Fitting a minibinder to a polar patch on a winged helix regulator

A surface rich in glutamine, serine and arginine is an awkward thing to bind. Its side chains are already well served by water, so a binder has to replace the hydrogen bonds it displaces while finding what nonpolar surface it can. That is the problem posed by this site on a winged helix-turn-helix transcriptional regulator from Sphingomonadales. Every structure here is computed, and every effect on binding comes from a prediction of the interface, with nothing measured.

The target sequence is: MSRSFDDEGYLGKRLQDVLALATQQIAQVHAARGLVMPVEGTSTLHALAPGTRRSLTEIARQLGQSHQLIAQRLQRLVQQGLATKTADPNDGRRSEYQLTSLGVEQWEILDHFMDDVAIVNRRLFEEIGCDLVAALDAMAKALKHQDYRSRFAEQFAPERLPTT

The starting minibinder, 63 residues long, is: MTSKQAEQMSDDELRSFLKEEFGPELGERLFKAMKAIMNDIYDDDDVDLLDEQFKKKGIKMDA

This is the structural model for those sequences.
Amino acid sequence: MSRSFDDEGYLGKRLQDVLALATQQIAQVHAARGLVMPVEGTSTLHALAPGTRRSLTEIARQLGQSHQLIAQRLQRLVQQGLATKTADPNDGRRSEYQLTSLGVEQWEILDHFMDDVAIVNRRLFEEIGCDLVAALDAMAKALKHQDYRSRFAEQFAPERLPTT
Amino acid sequence: MTSKQAEQMSDDELRSFLKEEFGPELGERLFKAMKAIMNDIYDDDDVDLLDEQFKKKGIKMDA
Repeated sequence: MSRSFDDEGYLGKRLQDVLALATQQIAQVHAARGLVMPVEGTSTLHALAPGTRRSLTEIARQLGQSHQLIAQRLQRLVQQGLATKTADPNDGRRSEYQLTSLGVEQWEILDHFMDDVAIVNRRLFEEIGCDLVAALDAMAKALKHQDYRSRFAEQFAPERLPTT
Repeated sequence: MTSKQAEQMSDDELRSFLKEEFGPELGERLFKAMKAIMNDIYDDDDVDLLDEQFKKKGIKMDA
């Protein structure tokens, strides 16, 4: 018998489908709120918090993303007039970034939108009877503690002895 | 391959990879652009070169 994509063996596929659906729907609300950058660039904008100056390396490290991706995102923000690039006072070869006044306006819209998304998601989790964020956090913690290799070895080990 | 994975390669590995994928001259230019970006001493031309060439080869940005 062929397997359905709905069973427990297809967890990854089901997570991908929900993520794609939610991402598509959130992008429409994002644009309707007047945010002028794509959803993919919002974390970079938000990391520049008003009144701060940040280097490329600091942002890349904070977000856990490559320098090249963050450089691309920062270049876009500067081109849109949302951020400025200035010389680092401690090393003039390096650059620092900060929000323009337009960038601060966008940051405030984004920050408020992030709060609204949290409220909407809380209501959604109540409706479905599951705090999905808590469940995902618990699953990630469990897998960091004992990975799938170990879990398969424990379940299907011939001698029923634990492996480490 | 992603840009995050490329960033984690040693310099010798990265240079060799880029030269094999893009040829010796362009590969060396791309290597220098990547190192400039990683050291935060780059310009818009470095970013534009890498974005254009990585897109052509299907090398994904990490996201």

On the target, the site runs from a loop at Ser66 into a helix carrying His67, Gln68, Gln72 and Gln75, and takes in a neighboring loop and strands around Arg94. Each candidate is made from the best design so far, the parent, and compared with it.

The first candidate combines Phe54Ala and Met61Ser. In the parent, Phe54 on the binder's fourth helix rests against the target's Gln68, and Met61, in the tail, lies across the target's Gln68, Leu69 and Gln72. Basically, the pair pushes predicted binding far downward. No reliable bound arrangement emerges. Both edits remove nonpolar bulk from the same patch, a likely cause, though their shares cannot be separated.

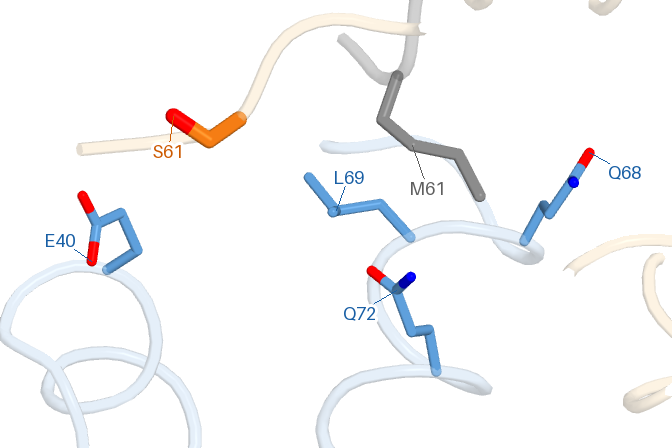
Met61Ser laid onto the parent's pose near target Gln68, Leu69 and Gln72, with the old side chain gray, the new one orange and target residues blue. Throughout, dashed lines are the polar contacts of just the one model drawn; the text counts only contacts that most of the models share.

Next come Glu7Arg and Asp44Ser. Glu7, on the binder's first helix, hydrogen bonds to both backbone and side chain of the target's His67, while Asp44, on the fourth, bonds to the target's Gln75. With the parent as the baseline, these edits sharply lower predicted affinity. The binder finds no convincing placement, perhaps because two hydrogen-bond-accepting carboxylates go at once.

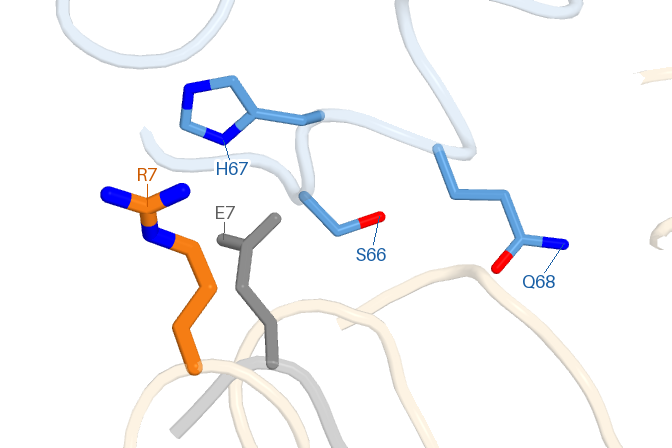
Glu7Arg laid onto the parent's pose beside target Ser66, His67 and Gln68.

Asp62Ile changes a tail residue that touches the target's Gln65 and hydrogen bonds to the backbone and side chain of its Ser66. What happens to predicted binding is that it goes down, and the pose becomes uncertain. A branched side chain with no polar group may be a poor match for this mostly polar edge.

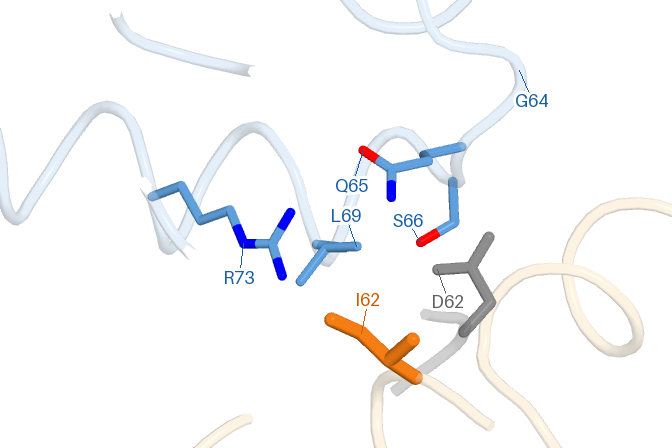
Asp62Ile with target Gln65, Ser66, Leu69 and Arg73.

Asp40Trp arrives with Asp51Asn. Asp40, in the loop after the binder's third helix, sits against the target's Arg94, and Asp51, on the fourth helix, hydrogen bonds to the target's Gln72. The computed verdict is greatly reduced binding, with no dependable pose. Both edits remove a negative charge and tryptophan may crowd the loop, but either could be responsible.

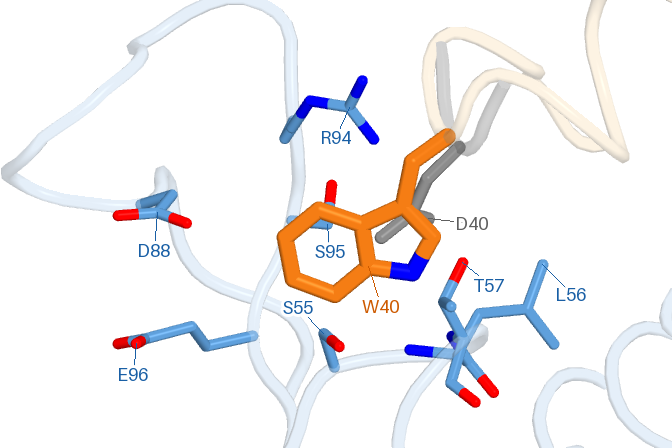
Asp40Trp laid onto the parent's pose near target Thr57, Arg94 and Ser95.

Lys4Glu and Asp40Ile alter the first-helix lysine that touches the target's Ser66 and the aspartate beside the target's Arg94. For the binder carrying both, association is predicted to be strongly disfavored relative to the parent. The complex is too uncertain to read. Losing an acid next to arginine is one plausible cost, and the charge reversal at position 4 could be another.

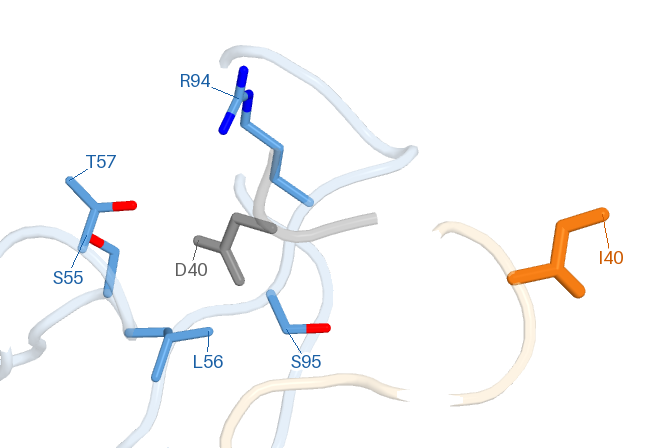
Asp40Ile laid onto the parent's pose near target Leu56, Thr57 and Arg94.

Another candidate pairs Asp40Ala with Phe54His, at the contacts with the target's Arg94 and Gln68 respectively. Basically, this sends predicted binding steeply downward, leaving no trustworthy pose. Alanine is too small to crowd anything, so a missing carboxylate or the more polar ring at binder position 54 seems a likelier cause.

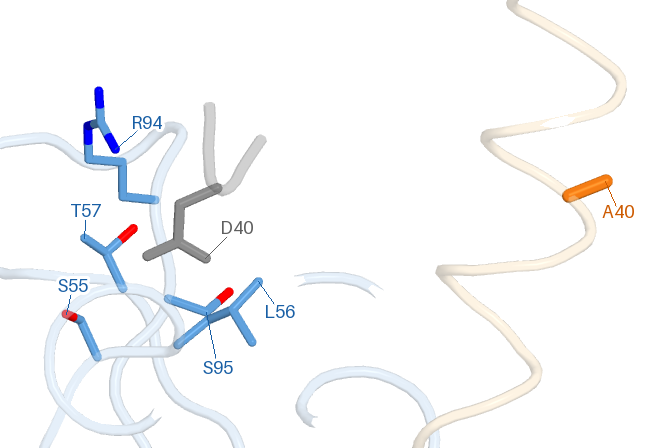
Asp40Ala laid onto the parent's pose near target Thr57, Arg94 and Ser95.

Ile37Lys and Asp40Ser change the third-helix isoleucine that leans on the target's His67 and the aspartate by the target's Arg94. Against the parent, they lower expected affinity by a wide margin. No clear docking position remains. Together they make this stretch more positive, which probably suits a neighboring arginine badly.

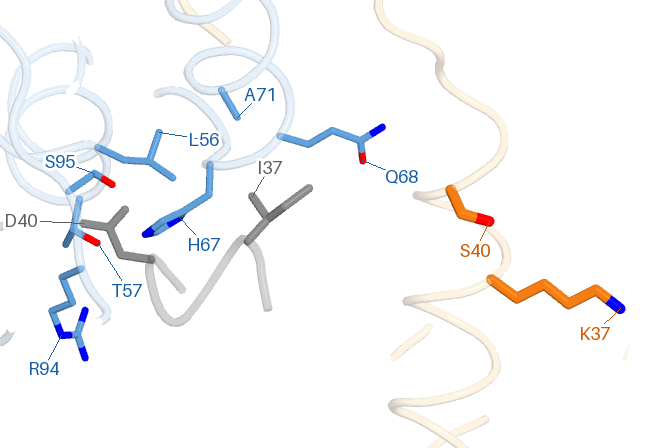
Asp40Ser and Ile37Lys laid onto the parent's pose near target Thr57, His67 and Arg94.

Ser3Phe comes with Asp43Ser. Ser3, on the binder's first helix, hydrogen bonds to the target's Ser66 and touches its Gln68, while the loop residue Asp43 only grazes the target's Lys85. Predicted binding goes up, and this candidate becomes the parent. Phe3 gives up the hydrogen bond and lies against target Gln68, and Ser43 makes no lasting contact. That glutamine also gains a hydrogen bond to the backbone of binder Val47 and loses touch with binder Phe54. A ring covering the glutamine may be what helps, but neither edit is tested alone.

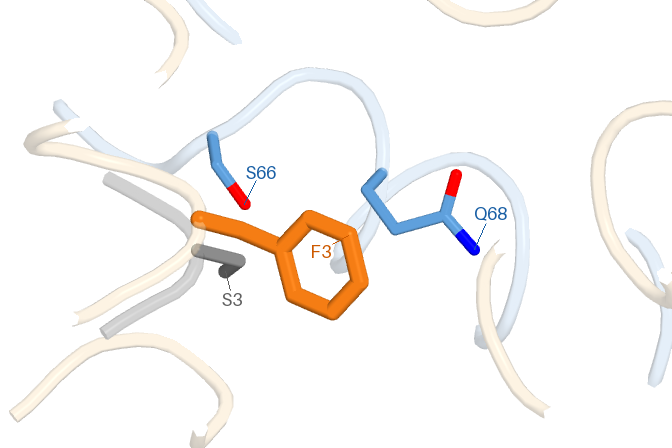
Ser3Phe with target Ser66 and Gln68.

Lys4Leu and Ala63Leu follow. Lys4 now just brushes the target's loop from Gly64 to Ser66, and Ala63, the binder's last residue, has no consistent contact. The computed verdict is improved binding, and both edits are carried forward. Leu4 settles against target Ser66, while Leu63 stays unengaged. Backbone hydrogen bonds from binder Asn39 and Tyr42 to target Arg94 and Lys85 are lost. A snugger fit at position 4 could outweigh that, although the credit belongs to the pair.

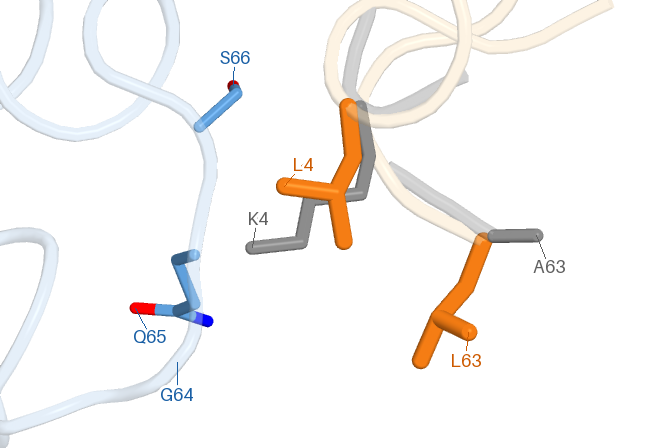
Lys4Leu and Ala63Leu, with target Gly64, Gln65 and Ser66.

Asn39Asp and Met61Tyr change a third-helix residue in faint contact with the target's Arg94 and the methionine spanning the target's Gln68, Leu69 and Gln72. For this binder, modelled association is heavily disfavored relative to the parent. Asp39 remains marginal, while Tyr61 keeps the methionine's contacts and adds hydrogen bonds to both glutamines. However, binder Asp51 lets go of target Gln72, and binder Asp40 loses a backbone hydrogen bond with target Ser95. The new bonds may come at the expense of more useful ones.

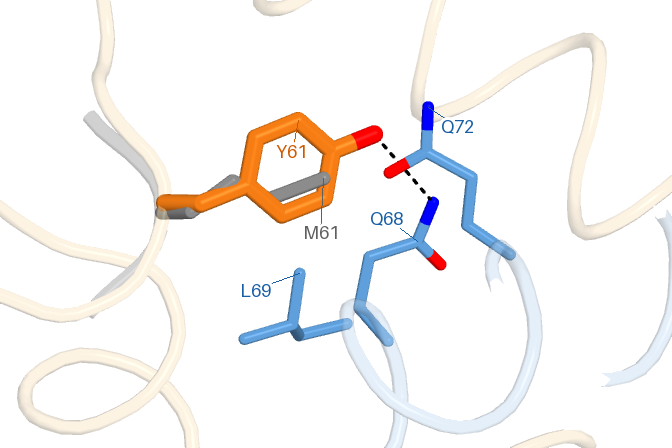
Met61Tyr with target Gln68, Leu69 and Gln72.

Glu7Ser is joined by Met38Phe. Glu7 hydrogen bonds to the target's His67 and to the backbone there and at Gln68, and Met38, on the binder's third helix, touches the same histidine. Basically, the edits drive predicted binding far downward, and no well-defined complex results. Serine is probably too short to replace glutamate's bonds, and a rigid ring may fit less easily than methionine.

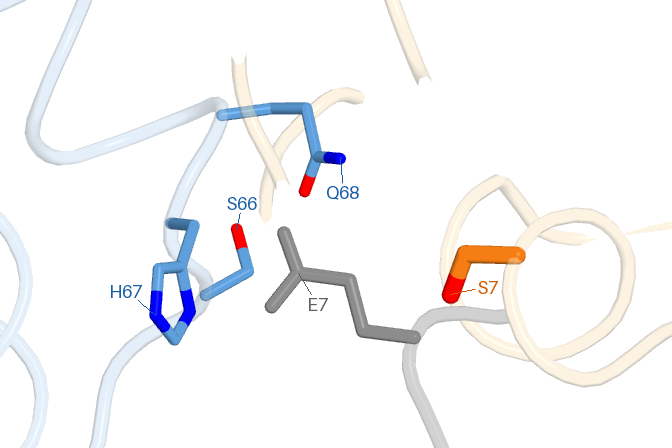
Glu7Ser with target Ser66, His67 and Gln68.

Ile37Tyr is a single edit at the isoleucine resting on the target's His67. With the parent as the baseline, it greatly lowers predicted affinity. The binder's placement becomes unreliable. Like the lysine tried earlier, tyrosine is longer and more polar than isoleucine, which suggests that this spot suits a compact hydrocarbon.

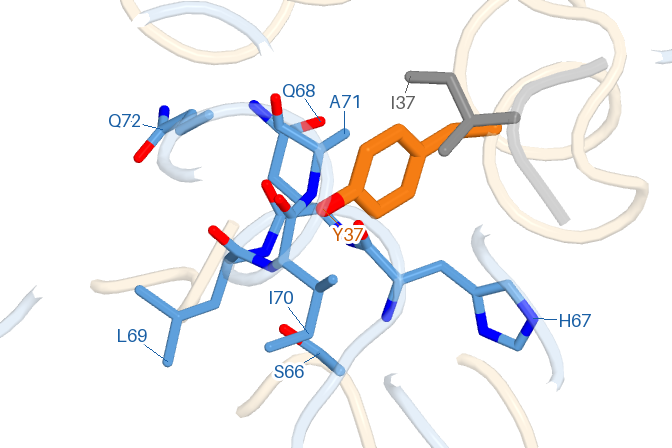
Ile37Tyr laid onto the parent's pose near target His67, Gln68 and Ala71.

Tyr42Asp replaces a binder loop residue whose ring touches the target's Leu56 and Ala71 and which hydrogen bonds to its Tyr97. What happens to computed binding is that it goes up, making this the new parent. Asp42 keeps contact with target Leu56 and a hydrogen bond to Tyr97, and adds a salt bridge and a backbone hydrogen bond with target Lys85. Binder Asn39 also gains a hydrogen bond to target Arg94. Pairing with the lysine's charge is apparently worth more here than the ring's bulk.

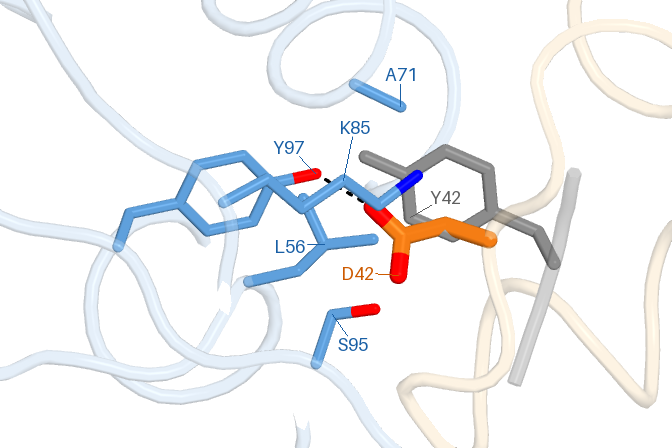
Tyr42Asp with target Leu56, Ala71, Lys85, Ser95 and Tyr97.

Leu4Tyr enlarges the side chain lying against the target's Ser66. The predicted verdict is essentially unchanged binding, so the parent stays. Tyr4 reaches target Gln65 as well, while binder Met61 slips off target Gln72. These changes may cancel, or this edge may simply accept either large side chain.

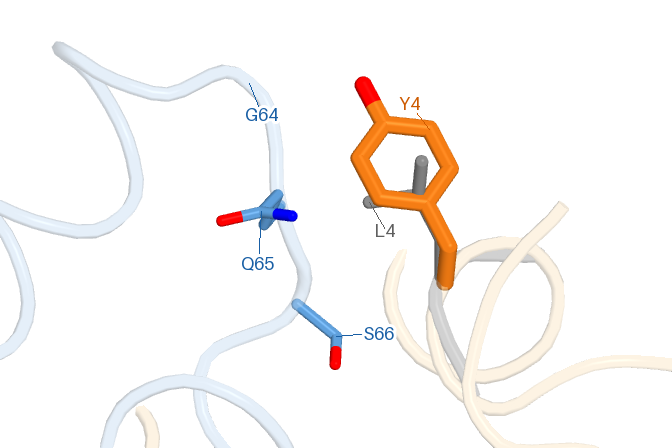
Leu4Tyr with target Gly64, Gln65 and Ser66.

Asn39Trp and Asp51His change residues that hydrogen bond to the target's Arg94 and Gln72 respectively. For the binder carrying them, association is expected to be far less favorable than for the parent. No credible pose is found. Each edit puts a ring where a small polar group fitted, and either could disturb the interface.

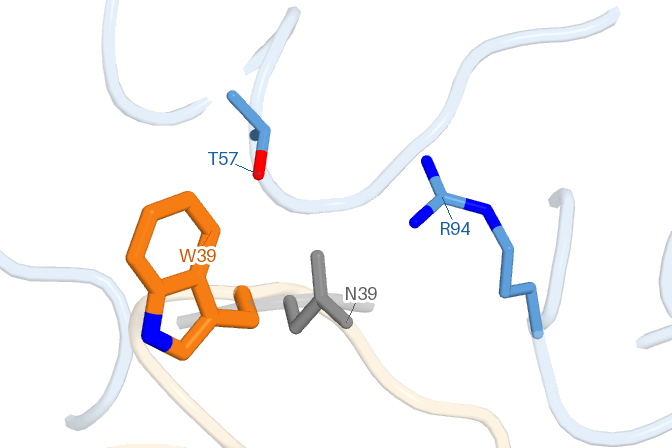
Asn39Trp laid onto the parent's pose beside target Thr57 and Arg94.

Ile41Asp accompanies Asp62Glu. Ile41, in the binder's loop, lies against the target's Arg93 and Arg94, and Asp62 bonds to the target's Ser66 and touches its Leu69. Basically, the pair moves predicted binding nowhere, and the parent is kept. Asp41 only skims target Arg93, and Glu62 retains just the leucine contact. Binder Asp40 also loses its salt bridge to target Arg94, and binder Asp51 fits less closely against target Gln72. The contacts do not explain why these losses are tolerated.

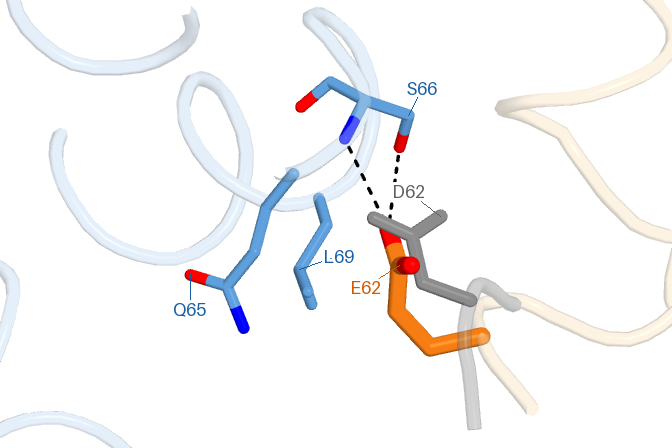
Asp62Glu with target Gln65, Ser66 and Leu69.

Asp62Tyr changes only the tail aspartate that meets the target's Ser66 and Leu69. It keeps predicted affinity at about the parent's baseline and is not carried forward. Tyr62 drops the serine bonds, stays against target Leu69 and hydrogen bonds to target Arg73. The bonds to the serine thus look dispensable in this parent. Glutamate and tyrosine both have a polar tip, which the isoleucine tried on the starting design lacks.

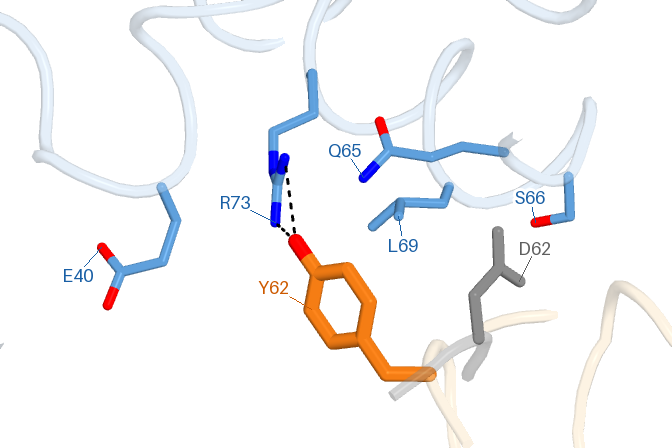
Asp62Tyr with target Ser66, Leu69 and Arg73.

Asp40Asn swaps a carboxylate for an amide. In the current parent, Asp40 hydrogen bonds to the backbone and side chain of the target's Thr57, forms a salt bridge with its Arg94, and pairs backbone to backbone with its Ser95. Predicted binding goes down a long way, and the pose is no longer dependable. Since the size hardly changes, the carboxylate itself probably matters. The salt bridge was lost without harm in the Ile41Asp candidate, so accepting hydrogen bonds from target Thr57 may be the more important job.

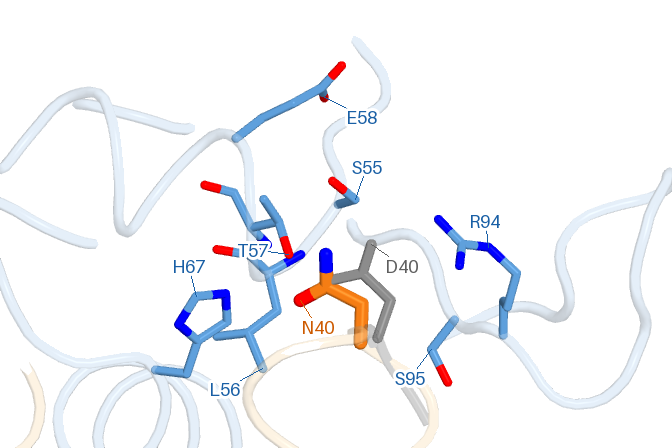
Asp40Asn laid onto the parent's pose near target Thr57, Arg94 and Ser95.

Leu4Asn and Asp40Arg change the leucine against the target's Ser66 and the aspartate held by the target's Thr57, Arg94 and Ser95. The computed verdict is severely reduced binding, with no settled pose. Arginine cannot accept those side-chain hydrogen bonds and brings positive charge near the target's arginine. That could be enough, though Asn4 may contribute.

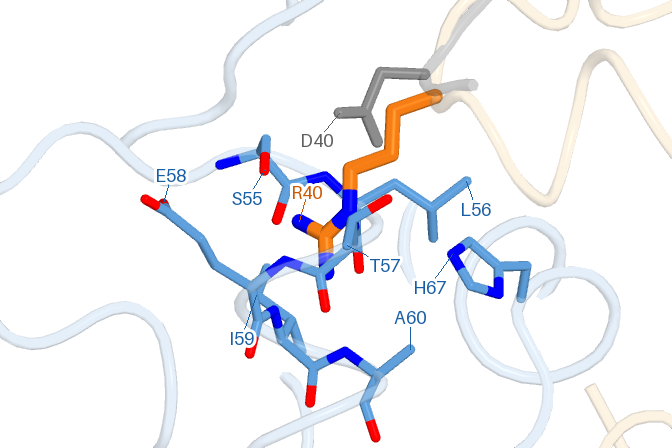
Asp40Arg laid onto the parent's pose near target Leu56, Thr57 and Glu58.

The best design overall is the Tyr42Asp candidate, which also inherits Ser3Phe, Asp43Ser, Lys4Leu and Ala63Leu. It is predicted to bind far better than the starting design, with a confidently modelled interface.

Its sequence is: MTFLQAEQMSDDELRSFLKEEFGPELGERLFKAMKAIMNDIDSDDDVDLLDEQFKKKGIKMDL

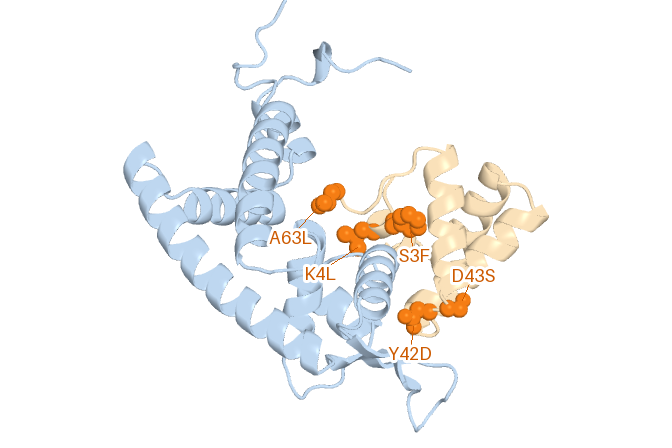
The final complex, with the target pale blue, the binder pale orange and side chains that differ from the start as orange spheres.

On this target, the predictions favor an acidic binder loop, with Asp40 meeting the target's Thr57 and Arg94, and Asp42 meeting its Lys85 and Tyr97. They also favor a compact, nonpolar Ile37 against the target's His67. Single edits support all three choices.

With less certainty, because the evidence comes from paired edits, they favor keeping binder Glu7 at target His67, small polar residues at binder 39, 44 and 51 for target Arg94, Gln75 and Gln72, and Phe3 and Met61 over target Gln68. The edges look more forgiving: binder position 4 takes leucine or tyrosine, and position 62 takes aspartate, glutamate or tyrosine.

The changes to avoid, by these predictions, are removing the carboxylate at binder position 40, putting a long polar side chain at 37, and placing isoleucine at 62. Extra hydrogen bonds also deserve caution when they displace ones the binder already makes.